# Shaping a minibinder for a helix-turn-helix regulator

The target is a helix-turn-helix transcriptional regulator from Fastidiosibacteraceae.

Target sequence: MSISKNKLSAAQAISEITGHLYFGDMVKSLRMCDNISQAEMARSIGISRQYLCNIESGERKADVELALKFAEYLKHPKEFFISRLLEDQLYTAGLDYTITLKAS

Starting minibinder: NSEEEALEKIKELAIEVENLAKELESGELTEESIEKLKDKTYEVWDEVDEDNPDYKWILKYLLFRLKQIYQDFKKKQ

Here is the predicted structure of the unmutated complex.
């Protein structure tokens, strides 16, 4: 596993237009675009609907384990989801890095 | 190259979505404008590499924004 600063992600590239897109924005966008309710997703993953709501709004931080469950449910690559989680945490700390994870 | 071209199109789509939100506020928005931008977003979706989750999720974000704009447009009618 390696972490390196690289070219901007698409989200970083459009942030001047949209503002910063947080991890919760990604989760909400992917869920809502597929017409999945918070209740159904939360039930499938094994968390409360309010907990999912708080993650999507940014009131609560997801950990790596939860992010992996999101990636599986939403059918997106796990490395991508974890990279976006870590990038968002670094952004909150004032660090503007792009993270790419690869599994061997 | 095609990756740079796709990113520029995504930036253009993001700008157009923000413009539609302004048109909604001003009362100038039409249903046709929303549908055309949705179609354009799907065209870009078809041009993006199937293995590019970075661009794909941003396109879903833009479609989500268009869905919200459409719902608000219908409430004003």
């Amino acid at each position: 596993m390696s972490i390196s600063k690289n070219k901007l992600s698409a989200a970083q590239a459009i942030s001047e237009i949209t503002g910063h897109l947080y991890f919760g924005d990604m989760v909400k966008s992917l869920r809502m675009c597929d017409n999945i309710s918070q209740a159904e997703m939360a039930r499938s993953i094994g968390i409360s609907r309010q907990y999912l709501c708080n993650i999507e709004s940014g009131e609560r931080k997801a950990d790596v384990e939860l992010a992996l469950k999101f990636a599986e449910y939403l059918k997106h690559p796990k490395e991508f989801f974890i990279s976006r989680l870590l990038e968002d945490q670094l952004y909150t700390a004032g660090l503007d890095y792009t993270i790419t994870l690869k599994a061997s | 190259n095609s990756e740079e071209e796709a990113l520029e199109k995504i930036k253009e789509l993001a700008i157009e979505v923000e413009n539609l939100a302004k048109e909604l506020e001003s009362g100038e928005l039409t249903e046709e404008s929303i549908e055309k931008l949705k179609d354009k977003t799907y065209e870009v979706w078809d041009e993006v590499d199937e293995d590019n989750p970075d661009y794909k999720w941003i396109l879903k974000y833009l479609l989500f924004r268009l869905k919200q704009i459409y719902q608000d447009f219908k409430k004003k009618q």

All structures, and all judgments of whether a change strengthens, weakens or preserves binding, are computed rather than measured.

## Binder helix 3, between target Phe80 and Met32

With Y61R in place, predicted binding is far weaker than for the starting design. Binder Tyr61 rests against target Leu21 and Ser29, whereas the arginine version cannot be placed reliably on the target. A flexible, charged side chain is probably a poor substitute for a ring beside a leucine.

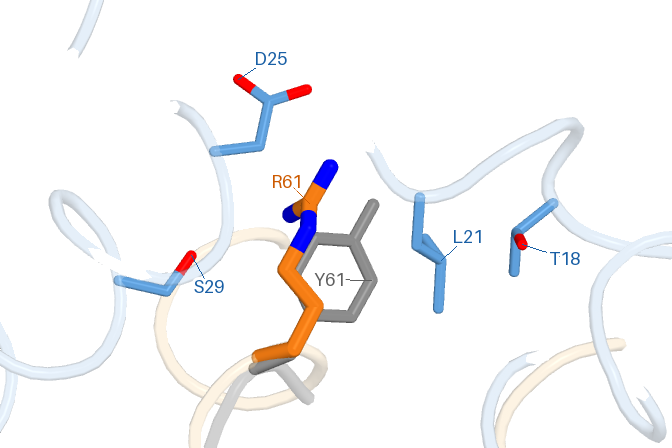
Y61R beside target Leu21, Asp25 and Ser29, with the old side chain gray, the new one orange and target residues blue. Dashes in these pictures mark polar contacts in a single prediction; the text goes by what most predictions agree on, which may be fewer bonds.

Here is what D54L, W57Y and Y61L do together: they sharply lower predicted affinity. Binder Asp54 normally hydrogen-bonds to the backbone of target Ala10, and binder Trp57 spans target Leu21, Met26 and Phe80. Leucine cannot make that bond, and the other changes shrink the aromatic surface. No dependable model of the complex emerges, so these remain possible causes.

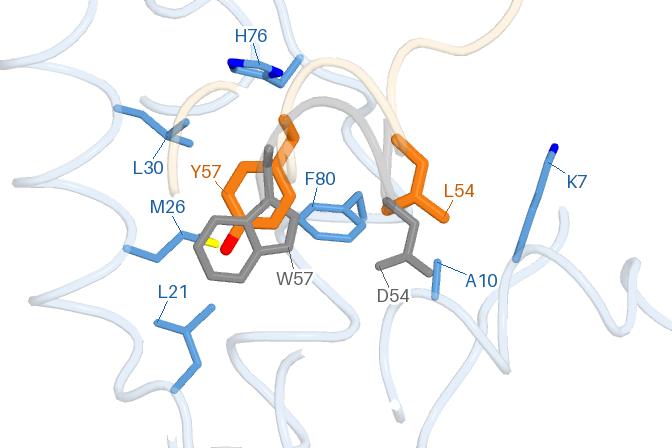
W57Y and D54L near target Ala10, Leu21, Met26 and Phe80.

Relative to the starting design, I15E, P53Y and K67M make a far better predicted binder. Binder Tyr53 keeps proline's contacts with target Pro77 and Phe80 and also reaches His76. Binder Met67 trades a hydrogen bond to target Asn35 for packing against Met32, while binder Glu15 still meets target Ile17. The added packing plausibly outweighs a lost salt bridge between binder Lys60 and target Asp34. All three changes are carried forward.

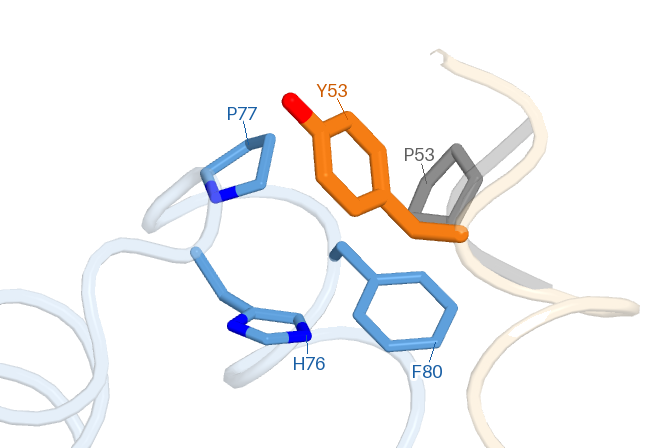
P53Y beside target His76, Pro77 and Phe80.

With W57M, I58W and Y61F in place, modelled binding is much weaker than for the best design so far, and the binder has no trustworthy placement. The changes remove a broad ring from target Leu21, Met26 and Phe80 and insert one where isoleucine met target Ala10, Ala11 and Ile14. A gap at one site and crowding at the next could result.

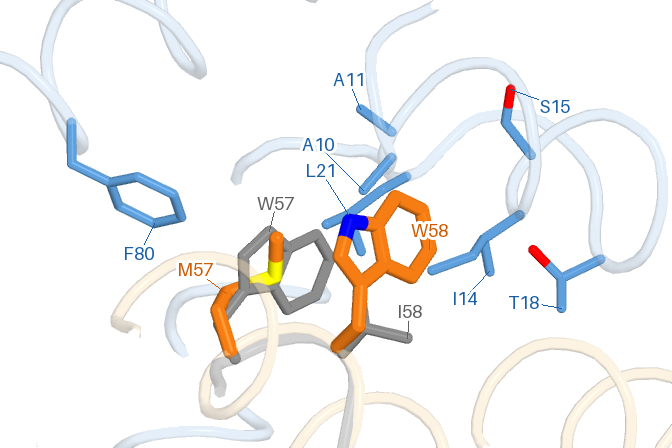
W57M and I58W among target Ala10, Ala11, Ile14, Leu21 and Phe80.

The combined effect of Y53N, K60E and Y61F is a large drop in computed affinity. Binder Asn53 no longer reaches target His76, binder Glu60 leaves target Cys33, and the salt bridge from binder Glu3 to target Lys7 disappears. Binder Phe61 holds target Leu21 and adds Ser29, so the lost contacts point toward the other two changes, without isolating either.

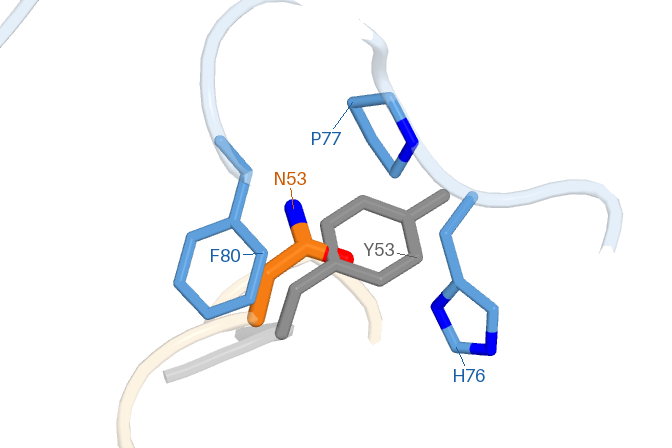
Y53N beside target His76, Pro77 and Phe80.

## The central patch around target Ala10, Ile14 and Leu21

Relative to the best design so far, E3T, Y53S and I58L are predicted to make a much poorer binder. Threonine cannot form the salt bridge to target Lys7, and the small serine keeps only target Pro77. Binder Leu58 has the same partners as isoleucine, but binder Asp54 loses its hydrogen bond to target Ala10. Several anchors seem to loosen at once.

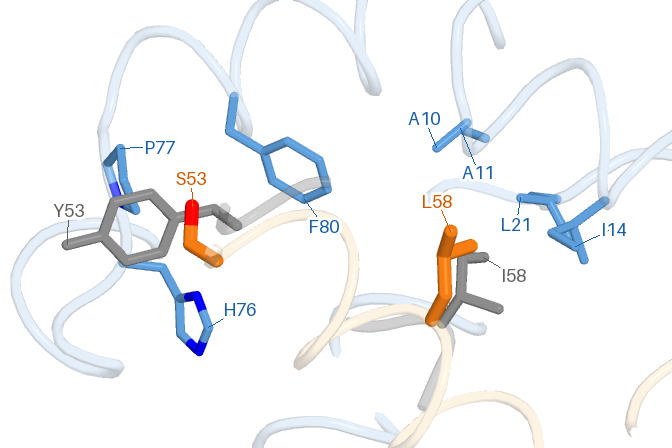
I58L and Y53S with target Ala10, Ile14, His76, Pro77 and Phe80.

With W45L, I58V and Y61F in place, binding is expected to be stronger. Binder Val58 still covers target Ala10, Ala11 and Ile14, and binder Phe61 meets target Asp25 as well as Leu21. Binder position 45, on helix 2, has no lasting target contact before or after. Binder Trp57, Leu63 and Phe64 gain target Ala11, Cys33 and Ser29, respectively, suggesting that helix 3 settles more snugly, although binder Lys11 and Lys60 lose some packing. This candidate becomes the best design so far.

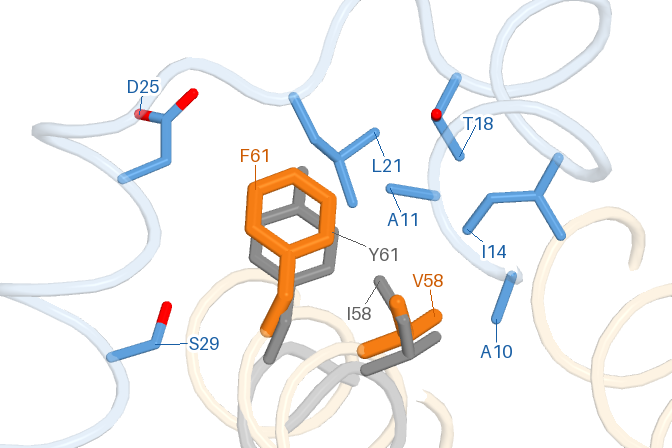
I58V and Y61F with target Ala10, Ala11, Ile14, Leu21 and Asp25.

Here is what E15D, K60E and F61M do: they greatly reduce predicted affinity. The shorter binder Asp15 only grazes target Ile17, binder Met61 loses target Asp25, and binder Leu63 and Phe64 give up their recent gains. Binder Glu60 still touches target Cys33, but its reversed charge may be unwelcome near target Asp34.

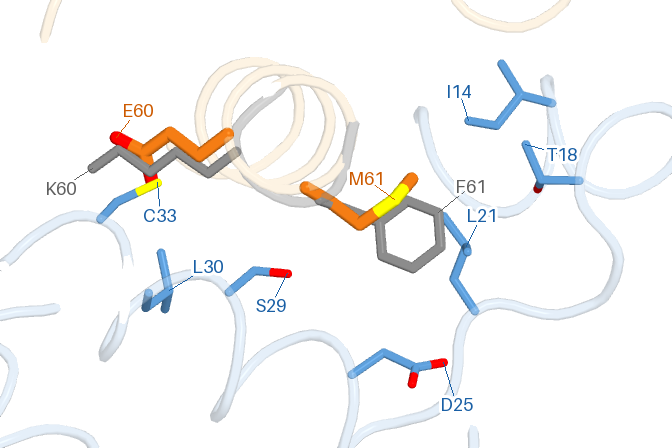
F61M and K60E near target Leu21, Asp25, Leu30 and Cys33.

Compared with the best design so far, D54I, V58Y and F64I give a far poorer binder in the model. Binder Ile54 leaves target Ser9 and Ala10 for Phe80, forfeiting the backbone hydrogen bond, and binder Ile64 exchanges target Lys28 for Cys33. Binder Tyr58 adds target Leu21 and a hydrogen bond to the Ala11 backbone, yet binder Leu7, Ala14 and Trp57 each lose a contact. The bulky ring may gain its contacts at its neighbors' expense.

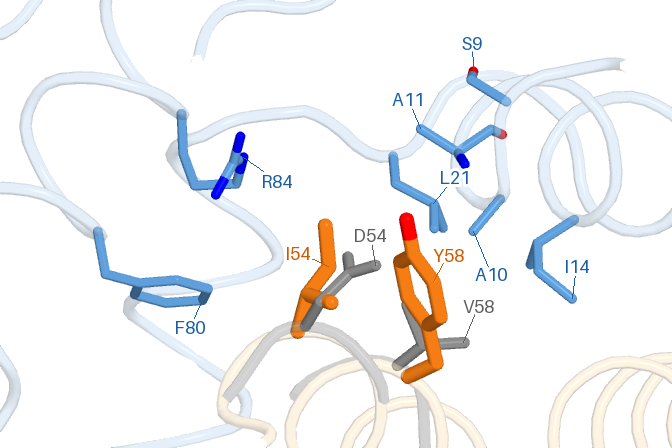
V58Y and D54I among target Ser9, Ala10, Ala11, Leu21 and Phe80.

## Binder helices 1 and 3 along target Lys7 to Thr18

With I10V, E18D and L63K in place, computed binding is weaker. Binder Val10 sits more firmly on target Ile14, but binder Asp18 loses glutamate's contacts with target Ile17 and Thr18, probably because it is a carbon shorter. Binder Lys63 hardly reaches target Cys33, and binder Met67 comes away from target Met32.

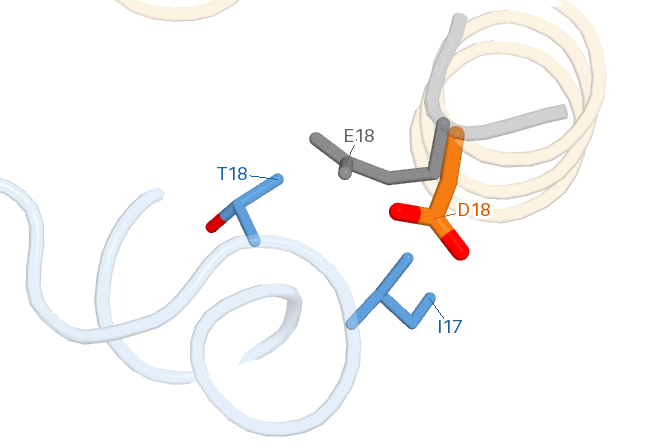
E18D beside target Ile17 and Thr18.

Together, A14F, V58I and F64L leave predicted affinity about unchanged. Binder Phe14 keeps target Ile14 and exchanges Ile17 for Thr18, while binder Ile58 and Leu64 retain their predecessors' partners. Gains and losses elsewhere may cancel, and the changes are not kept.

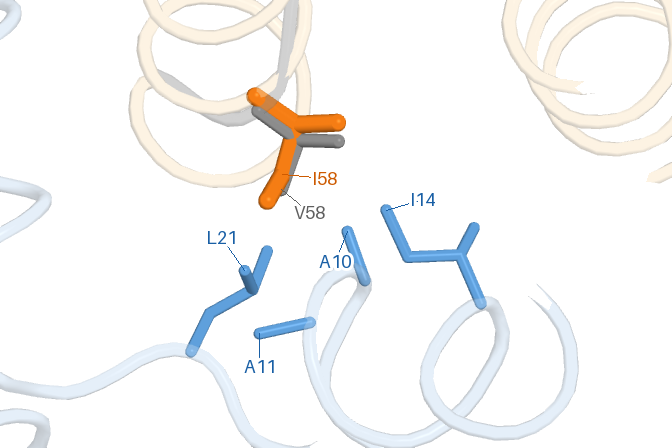
V58I among target Ala10, Ala11, Ile14 and Leu21.

Relative to the best design so far, E3M, A14L and D54L make a far poorer predicted binder, with no reliable bound arrangement to inspect. Nonpolar side chains can supply neither the salt bridge to target Lys7 nor the hydrogen bond to target Ala10. Losing both polar anchors is a plausible cause, though binder Leu14 may contribute.

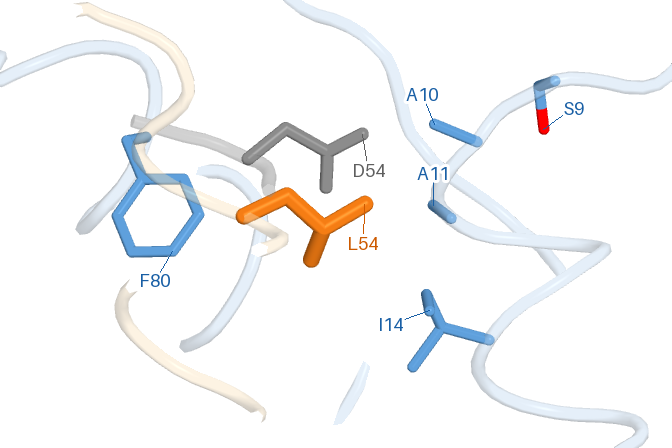
D54L near target Ser9, Ala10 and Phe80.

With E15Q, D54N and F64H in place, modelled binding is about the same. Binder His64 keeps target Lys28, Ser29 and Met32, while binder Gln15 and Asn54 make only glancing contacts. The hydrogen bond to target Ala10 is gone, so it is not indispensable; a new one from binder Arg65 to the backbone of target Thr18 may compensate. The best design so far stands.

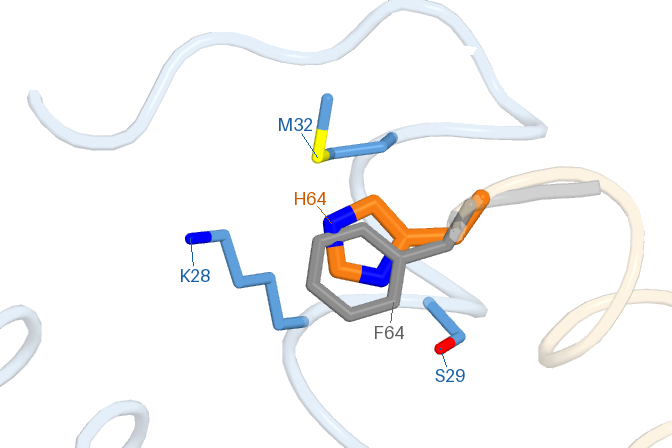
F64H beside target Lys28, Ser29 and Met32.

On its own, V58L lowers predicted affinity. Leucine touches the same target Ala10, Ala11 and Ile14, but binder Asp54 loses target Ser9 and its hydrogen bond to Ala10, just as in the earlier candidate carrying Leu58. Leucine branches farther from the backbone than valine or isoleucine, and that shape may nudge the neighboring helical turn out of position.

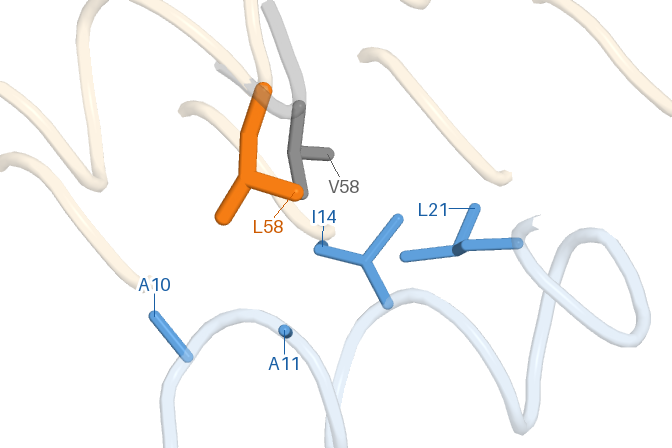
V58L among target Ala10, Ala11, Ile14 and Leu21.

Against the best design so far, A14I is computed to make a poorer binder. Isoleucine adds target Thr18 to alanine's contacts, but binder Glu15 and Glu18 both lose target Ile17, and binder Leu7 loses target Ala10. Size alone may not be the problem, since a candidate with phenylalanine here held level. Branching close to the backbone could be harder to accommodate.

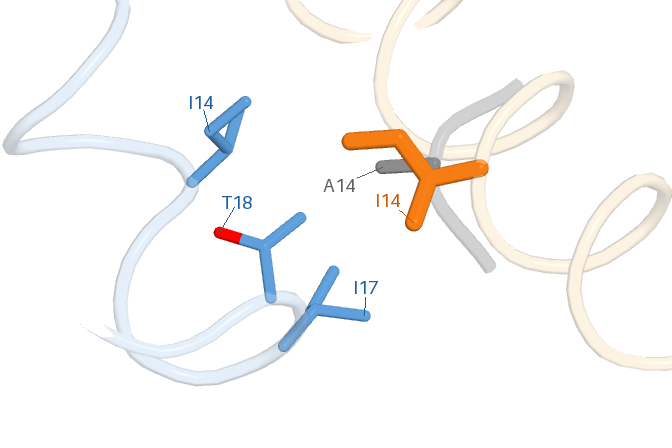
A14I beside target Ile14, Ile17 and Thr18.

## The flanks of helix 3, at target Ala10 and Met32

With Y55W in place, predicted binding is weaker. Both rings lie against target Ala10 and nothing else shifts, so the contacts do not explain the result.

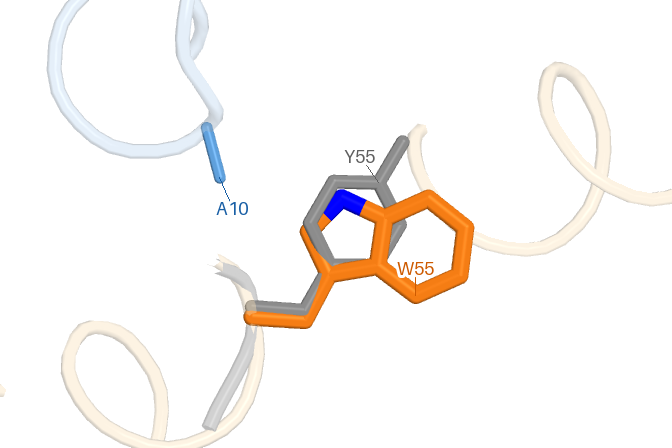
Y55W beside target Ala10.

Here is what F64I does alone: it raises predicted affinity. Binder Ile64 keeps target Ser29 and Met32 and exchanges Lys28 for Cys33, which binder Leu63 releases. A compact aliphatic group may suit this nonpolar methionine and cysteine surface better than a flat ring. The change is kept. It appeared earlier with D54I and V58Y in a far poorer candidate, showing how a combination can hide a useful change.

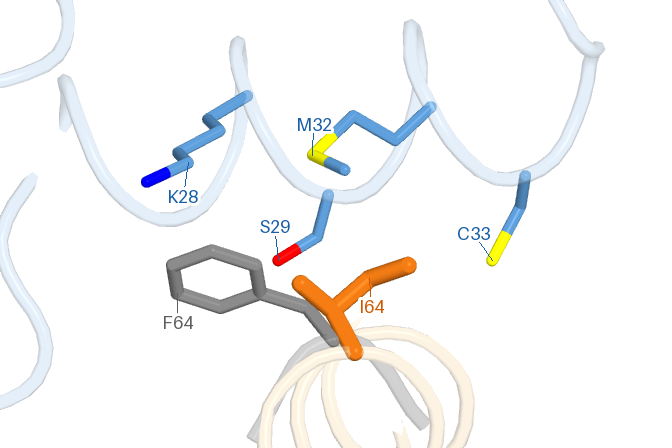
F64I beside target Lys28, Ser29, Met32 and Cys33.

## What this target wants from a binder

The best design overall carries I15E, W45L, P53Y, I58V, Y61F, F64I and K67M. It is predicted to bind far better than the start, with a confidently modelled interface.

Final sequence: NSEEEALEKIKELAEEVENLAKELESGELTEESIEKLKDKTYEVLDEVDEDNYDYKWVLKFLLIRLMQIYQDFKKKQ

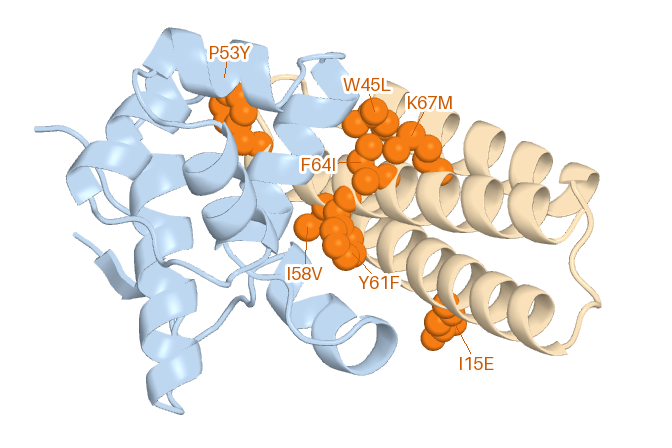
The whole final complex, with the target pale blue, the binder pale orange and side chains that differ from the start as orange spheres.

The predictions favor a largely nonpolar face on binder helix 3. It presents rings at positions 53, 57 and 61: tyrosine against target His76, Pro77 and Phe80, tryptophan across target Leu21, Met26 and Phe80, and phenylalanine by target Leu21 and Asp25. Compact, branched side chains suit binder position 58, facing target Ala10, Ala11 and Ile14, and position 64, which joins binder Met67 on target Met32. Among the retained changes, only F64I shows its benefit in isolation.

Around this face, the favored designs keep binder Glu3 paired with target Lys7 and binder Asp54 bonded to the target Ala10 backbone. On helix 1, alanine suffices at position 14, and glutamates at 15 and 18 reach target Ile17 where aspartates fall short.

The predictions argue directly against binder Arg61, Leu58, Ile14 and Trp55. Less certainly, because the changes came in groups, they also disfavor large rings at binder position 58, small polar residues at 53, nonpolar residues at 54, glutamate at 60 and replacement of Trp57.